Minibinder design against UPF0235 protein ENS08_13500

The binder covers a surface of beta strands and flanking loops on UPF0235 protein ENS08_13500 from Chloroflexota, with nonpolar side chains in the middle and charged ones along its edges. All structures and effects on binding described here are computer predictions rather than measurements.

Target sequence: MAKKEHRFVGGEGGAALAVRITPRARANEIVEVMDNGVVRIRLTASEKGDLNRALIEFLADVLGAPVDRLDIVAGETGREKLVSILDVDAAVVQQRLLNRMSG

Starting binder, 75 residues: MKELLKKLLKEFRELVKEGASISIILRFLRELKKVPRKLGRSIDEYVEYEVTSKPDPNGKPIQSLEFIIRIPEDQ

This is the structural model for those sequences.
């Protein structure tokens, strides 16, 4: 099966992950990595203040990383957000995201 | 307070212009965002980003981040 090839912004020591969130979903899931590299994510949480926490917790679980390695550094309100991930190789992030999508 | 914010935003702008690595930019941004929070504001009032795809010399698209940085007053 062909998988989309995307290059995430990052390198050794860190990655930036641009995400677009659909809130109030039935389950937390990674829907796709778009052609421009934006990751579409569904979260069960609502749009209010807990959306950011839900995103961080979900991504930490996907990446197998502690939550304190992740931080939302732009887009604090709204559904489009920039997530900083420290001390991780961007290729590992990509692999984990693609593996989680297979559902 | 406001002077620190202006100083850090100028430093962030220079880091982006100089092509600093993404890890340096992200670490700076994590600290920078704390300053507007102390003023009861959001980093989103000062920093916006756009995701773009750029051609790579090897023909594969490369994701890139572009930043729009708003510095209060007298610049």
């Amino acid at each position: 099966m062909a998988k989309k090839e995307h290059r995430f912004v990052g390198g050794e020591g860190g990655a930036a992950l641009a995400v677009r969130i659909t809130p109030r979903a039935r389950a937390n899931e990674i829907v796709e990595v778009m052609d421009n590299g934006v990751v579409r994510i569904r979260l069960t949480a609502s749009e209010k203040g807990d959306l950011n926490r839900a995103l961080i917790e979900f991504l930490a679980d996907v990446l197998g990383a502690p939550v304190d390695r992740l931080d939302i550094v732009a887009g604090e309100t709204g559904r489009e957000k920039l997530v900083s991930i420290l001390d991780v190789d961007a290729a590992v992030v990509q692999q984990r995201l693609l593996n989680r999508m297979s559902g | 307070m406001k002077e620190l914010l202006k100083k850090l935003l100028k430093e962030f702008r220079e880091l982006v212009k100089e092509g600093a690595s993404i890890s340096i930019i992200l670490r700076f941004l994590r600290e920078l965002k704390k300053v507007p929070r102390k003023l009861g504001r959001s980093i989103d009032e000062y920093v916006e980003y756009e995701v773009t795809s750029k051609p790579d010399p090897n023909g594969k698209p490369i994701q890139s981040l572009e930043f729009i940085i708003r510095i209060p007053e007298d610049q």

The binder meets this surface with its second helix, two strands and adjoining loops. Each candidate mutates the incumbent, the best binder so far, and is compared with it.

The first candidate, R27M/R30H/D44K, scores far below the starting design and has no reliable docked position. It gives up binder Arg27's salt bridge to target Asp87, Arg30's hydrogen bonds to target Arg69 and Ser84, and Asp44's to the target backbone at Gly75 and Glu76. The individual costs cannot be separated.

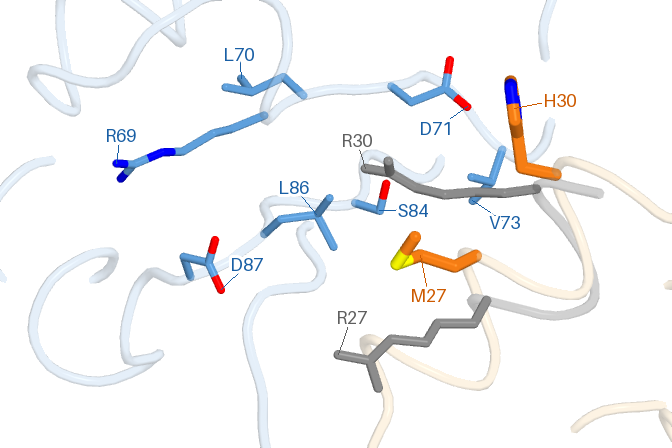
R30H and R27M near target Asp71, Ser84, Leu86 and Asp87, with old side chains gray, new ones orange and target residues blue. In every panel, a dashed line is a polar contact in that particular model; the discussion ignores those that don't recur across predictions.

With I22Q/S23Q/Y49N, the modelled interface deteriorates sharply and no clear binding mode emerges. Binder Ser23 only grazes the target, but Ile22 rests on target Val9, Gly10 and Ala16, and Tyr49 on Ala74, Lys81 and Leu82. Polar amides probably replace that nonpolar packing poorly.

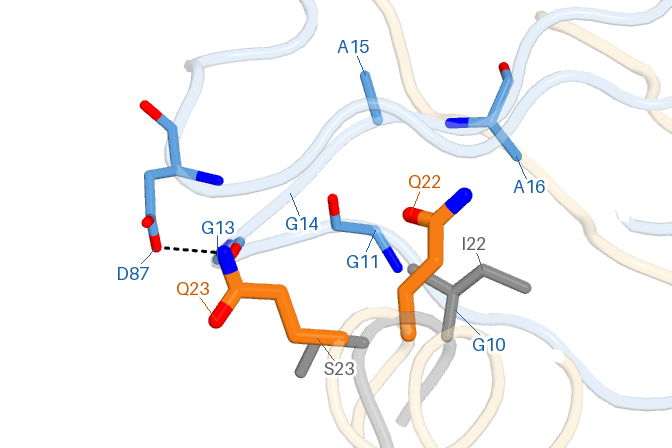
I22Q and S23Q beside target Gly10, Gly11 and Gly13 to Ala16.

D44Q alone scores below the incumbent. The binder's loop aspartate hydrogen-bonds to the backbone of target Gly75 and Glu76, whereas glutamine keeps only the Gly75 bond, and neighbouring Ser42 and Ile43 also lose Glu76. A short carboxylate seems better suited to this stretch of backbone.

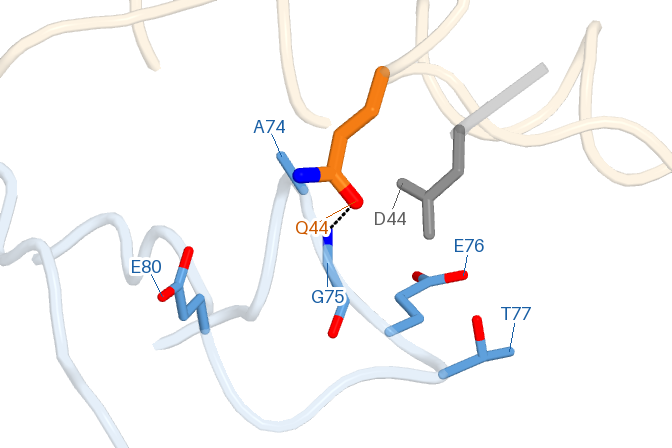
D44Q beside target Ala74 to Thr77.

The modelled interface also deteriorates under I22S/K33Y/S42R, and the binder shifts. Its Ser22 finds backbone hydrogen bonds at target Val9 and Gly11, but Tyr33 trades lysine's salt bridge with target Asp71 for a neutral hydrogen bond, and Arg42 loses serine's bond to Glu76. Weaker pairing with this acidic edge may contribute.

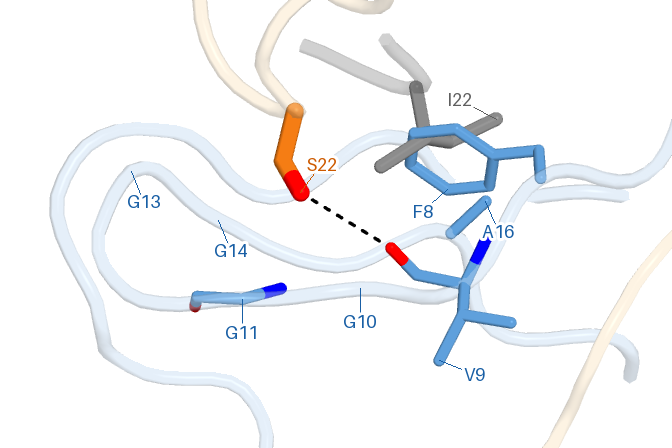
I22S near target Phe8 to Gly11 and Ala16.

Y49F improves the modelled interface and becomes the incumbent. Without its hydroxyl, this ring on the binder's first strand loses hydrogen bonds to the target backbone, yet still covers Ala74, Lys81 and Leu82 and now touches Glu80. Binder Lys33 also gains a salt bridge to target Glu76. The ring's packing apparently matters more than the hydroxyl.

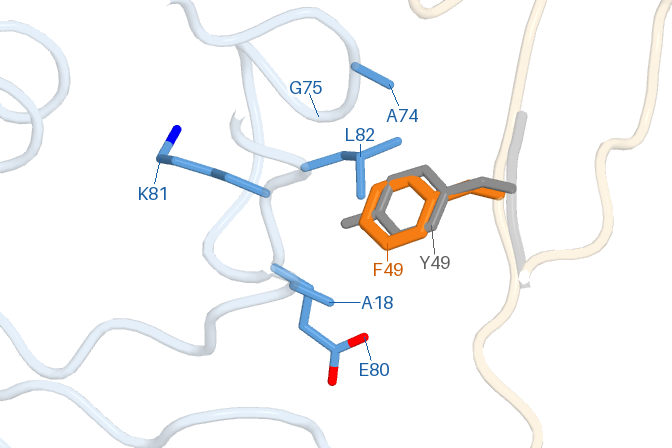
Y49F among target Ala74, Glu80, Lys81 and Leu82.

R27E leaves the modelled interface about as good as before and is not kept. In this incumbent, binder Arg27 no longer holds the target steadily, and neither does glutamate, which may explain why reversing the charge matters so little.

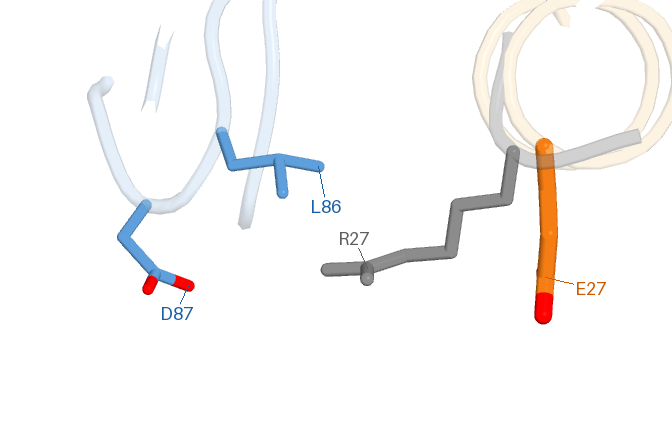
R27E near target Leu86 and Asp87.

Candidate F49Q/S53E scores far below the incumbent, with no dependable placement on the target. It removes the binder ring covering target Leu82 and puts an acid where Ser53 brushes target His6, Asp35 and Asn36. Lost packing and repulsion from Asp35 are both plausible causes.

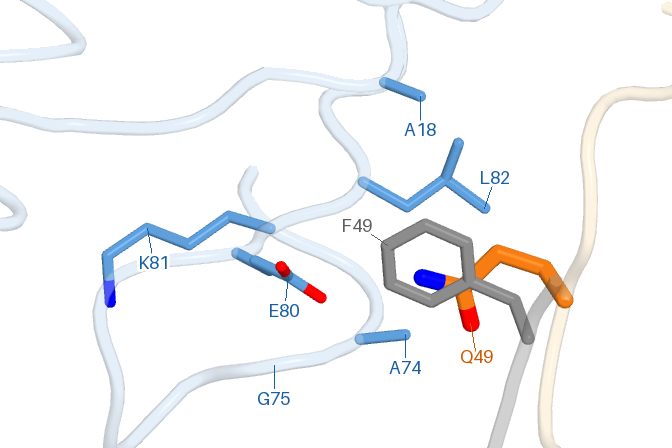
F49Q beside target Ala74, Lys81 and Leu82.

L26A/F28K scores level with the incumbent, which stays. Binder Ala26 retains target Ser84 but loses leucine's contact with Ala16, while position 28 has no stable contact either way. The binder shifts and its Ile22 reaches target Leu82, possibly compensating.

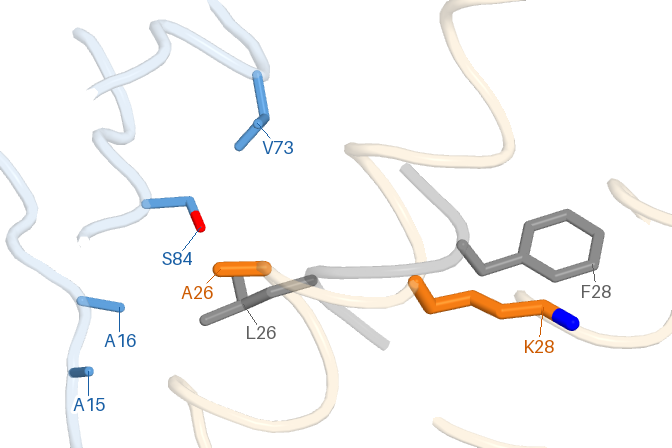
L26A and F28K with target Ala15, Ala16, Val73 and Ser84.

Next, S23M scores above the incumbent and replaces it. Serine at this position in the binder's second helix makes no lasting contact, whereas methionine lies against target Gly13 and Gly14. Glycines leave the backbone exposed, and a long, flexible nonpolar side chain can plausibly settle onto it.

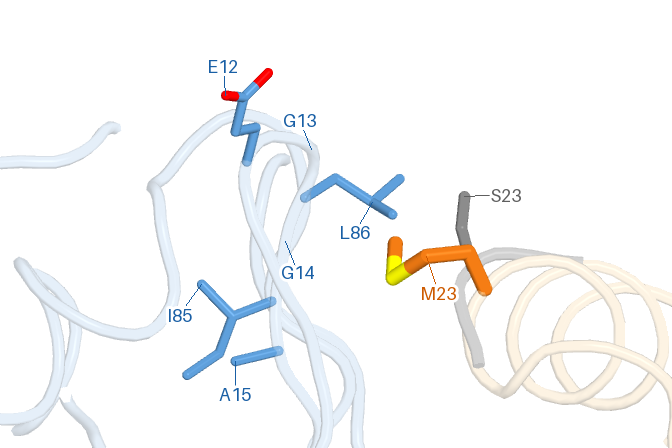
S23M beside target Glu12 to Ala15.

P61M makes little difference to the modelled interface and is dropped. Unlike proline, methionine has a backbone NH, and the binder loop now forms backbone hydrogen bonds with target Glu5 and Arg7. Losses elsewhere, including binder Gln63's bond to target Val9, may cancel the gain.

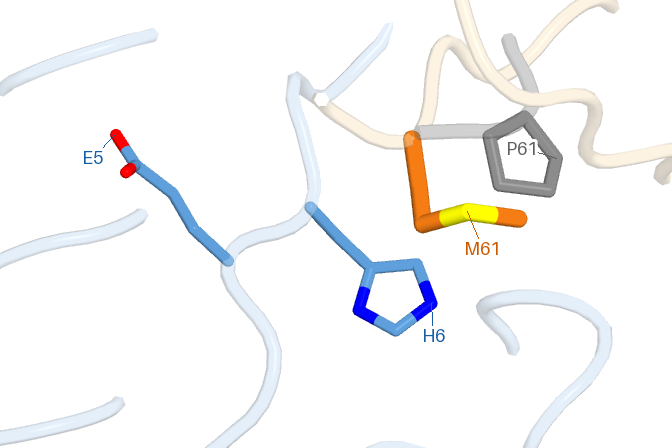
P61M near target Glu5 and His6.

Under M23S/D44H, the modelled interface deteriorates severely, leaving the binder's position uncertain. The candidate removes both the new methionine and the aspartate bonded to target Gly75, Glu76 and Thr77. Earlier designs dock with Ser23, so suspicion falls mainly on the bulky histidine.

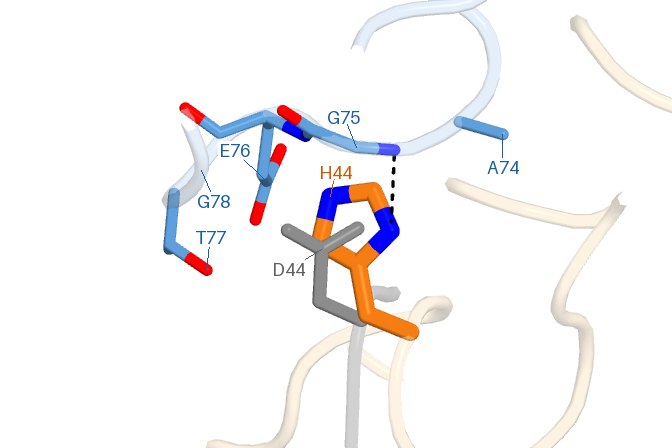
D44H beside target Ala74 to Gly78.

S21D/I62V/L65I scores above the incumbent, and all three mutations carry forward. Binder Asp21 just reaches target Gly11 and Glu12, Val62 skims Arg7, and Ile65 covers Val9 and Leu82 as leucine does. Binder Ile22 and Met23 gain contacts around the glycine-rich loop, but no single mutation can be credited.

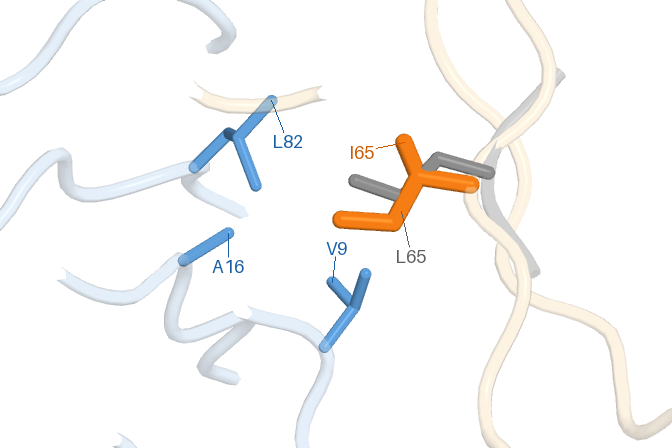
L65I among target Val9, Ala16 and Leu82.

The modelled interface improves with Y46F/S53I, giving a new incumbent. Binder position 46 has no steady target contact before or after, while Ile53 reaches target His6 and Asn36, which serine does not hold. Binder Asp21 also gains a hydrogen bond to the target's Glu12 backbone. The larger, strand-favoring isoleucine is the likelier contributor, though it is not tested alone.

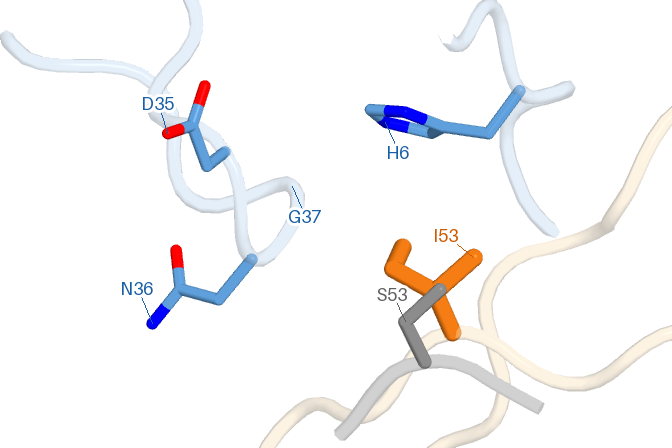
S53I beside target His6 and Asp35 to Gly37.

I53M/Q63V/I65L scores below the incumbent. Binder Met53 keeps target Asn36 but loses His6, and Leu65 packs much as isoleucine does. Val63, on the second strand, lacks glutamine's hydrogen bonds to target His6, Arg7 and Gly37, and the adjoining binder loop loses its bonds to Arg7. Disruption of this polar network is a likely cause.

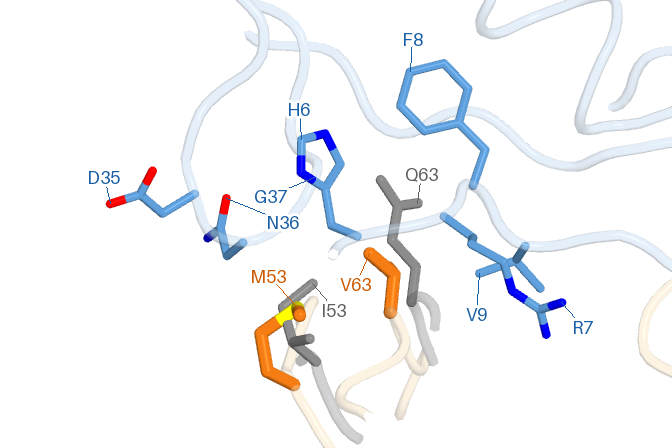
Q63V and I53M near target His6 to Val9 and Asp35 to Gly37.

With I22H/F49W/K60H, the modelled interface deteriorates. Binder Trp49 touches the same target residues as phenylalanine, but His22 loses target Gly10, His60 lacks Lys60's backbone bond to Arg7, and Asp21 leaves Gly11 and Glu12. These losses could explain the result without implicating the larger ring.

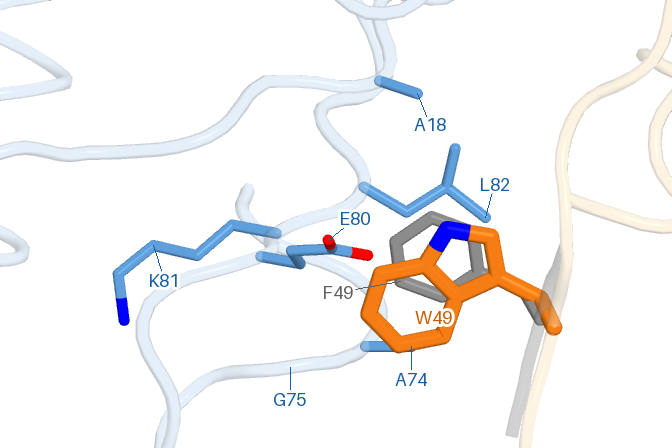
F49W among target Ala74, Glu80, Lys81 and Leu82.

D21F/K33E/F67M scores far below the incumbent and yields no trustworthy complex. Binder Lys33 forms salt bridges with target Asp71 and Glu76, so glutamate there is likely to be repelled. The candidate also replaces Asp21, bonded to target Glu12, and Phe67, resting on Leu82, so charge may not be the only cause.

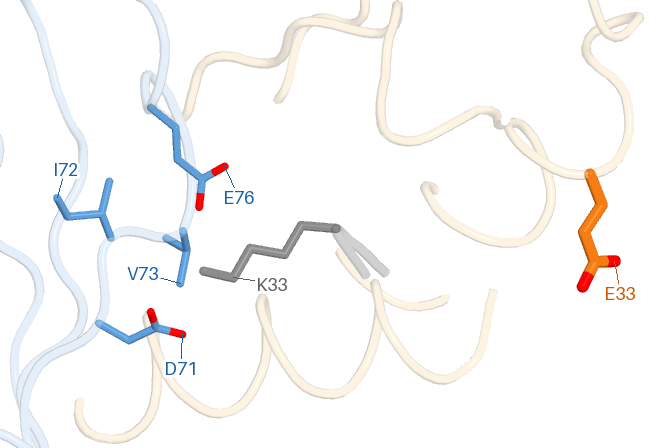
K33E near target Asp71, Val73 and Glu76, with the variant laid onto the earlier design's pose.

L29R by itself makes the modelled interface deteriorate drastically. Leucine in the binder's second helix sits against target Val73, which arginine hardly reaches. The binder moves, losing contacts with target Val9, Glu12 and Ala16. A long, charged side chain probably cannot be accommodated at this nonpolar spot.

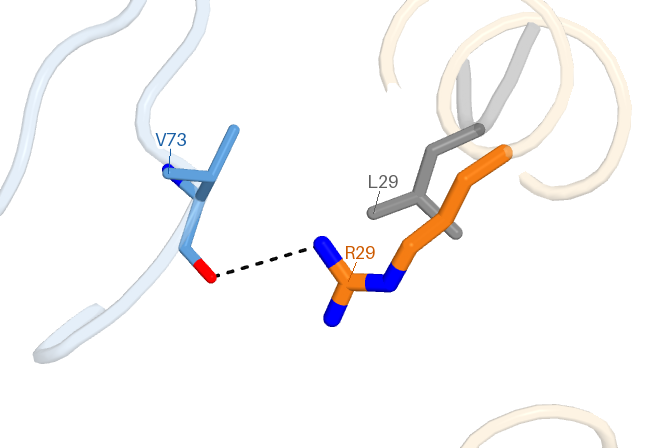
L29R beside target Val73, with the old binder laid onto the new pose.

Candidate I22M/I43H/Q63H scores far below the incumbent, without a well-defined binding position. Binder Ile43 has only a glancing contact with target Val73, but Ile22 packs against Val9 and Gly10, and Gln63 bonds to His6, Arg7 and Gly37. Disturbing either of those sites could be responsible.

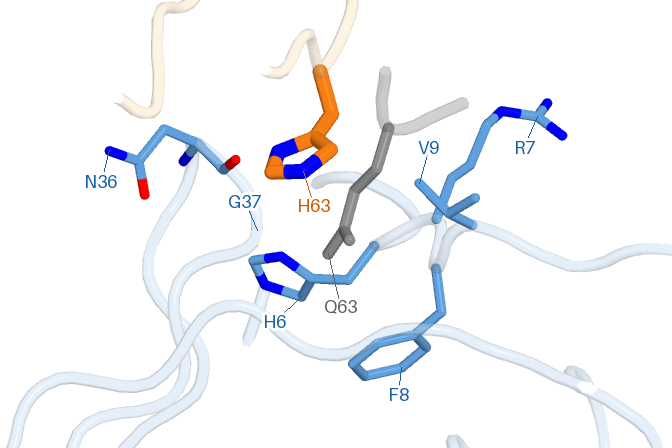
Q63H near target His6 to Val9, Asn36 and Gly37.

The best design overall carries S21D/S23M/Y46F/Y49F/S53I/I62V/L65I. It scores far above the start, with a confidently predicted interface.

Final binder: MKELLKKLLKEFRELVKEGADIMIILRFLRELKKVPRKLGRSIDEFVEFEVTIKPDPNGKPVQSIEFIIRIPEDQ

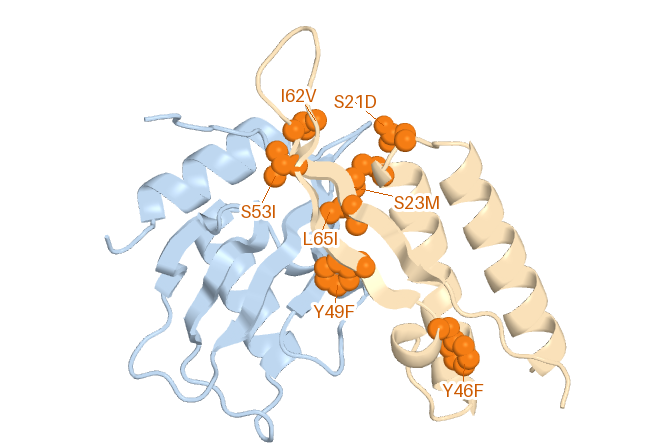
The final complex, target pale blue and binder pale orange, with side chains that differ from the start as orange spheres.

On this target, the predictions favor nonpolar cover across the strands: binder Leu29 on target Val73, and Phe49, Ile65 and Phe67 around target Leu82. Phenylalanine is preferred to tyrosine at position 49. The target's glycine-rich loop suits binder Ile22 and Met23, and its His6 and Asn36 accommodate Ile53.

At the edges, the predictions favor specific polar partners: binder Lys33 and Arg37 facing the acidic Asp71 and Glu76 region, Asp44 against the target backbone from Gly75 to Thr77, and Gln63 beside target His6, Arg7 and Gly37. Binder positions 26, 27, 28 and 61 appear more tolerant. The clearest things to avoid are arginine at 29 and glutamine at 44. Candidates with several mutations also caution, less conclusively, against polar residues at 22, losing the ring at 49 or the positive charge at 33, and replacing Gln63.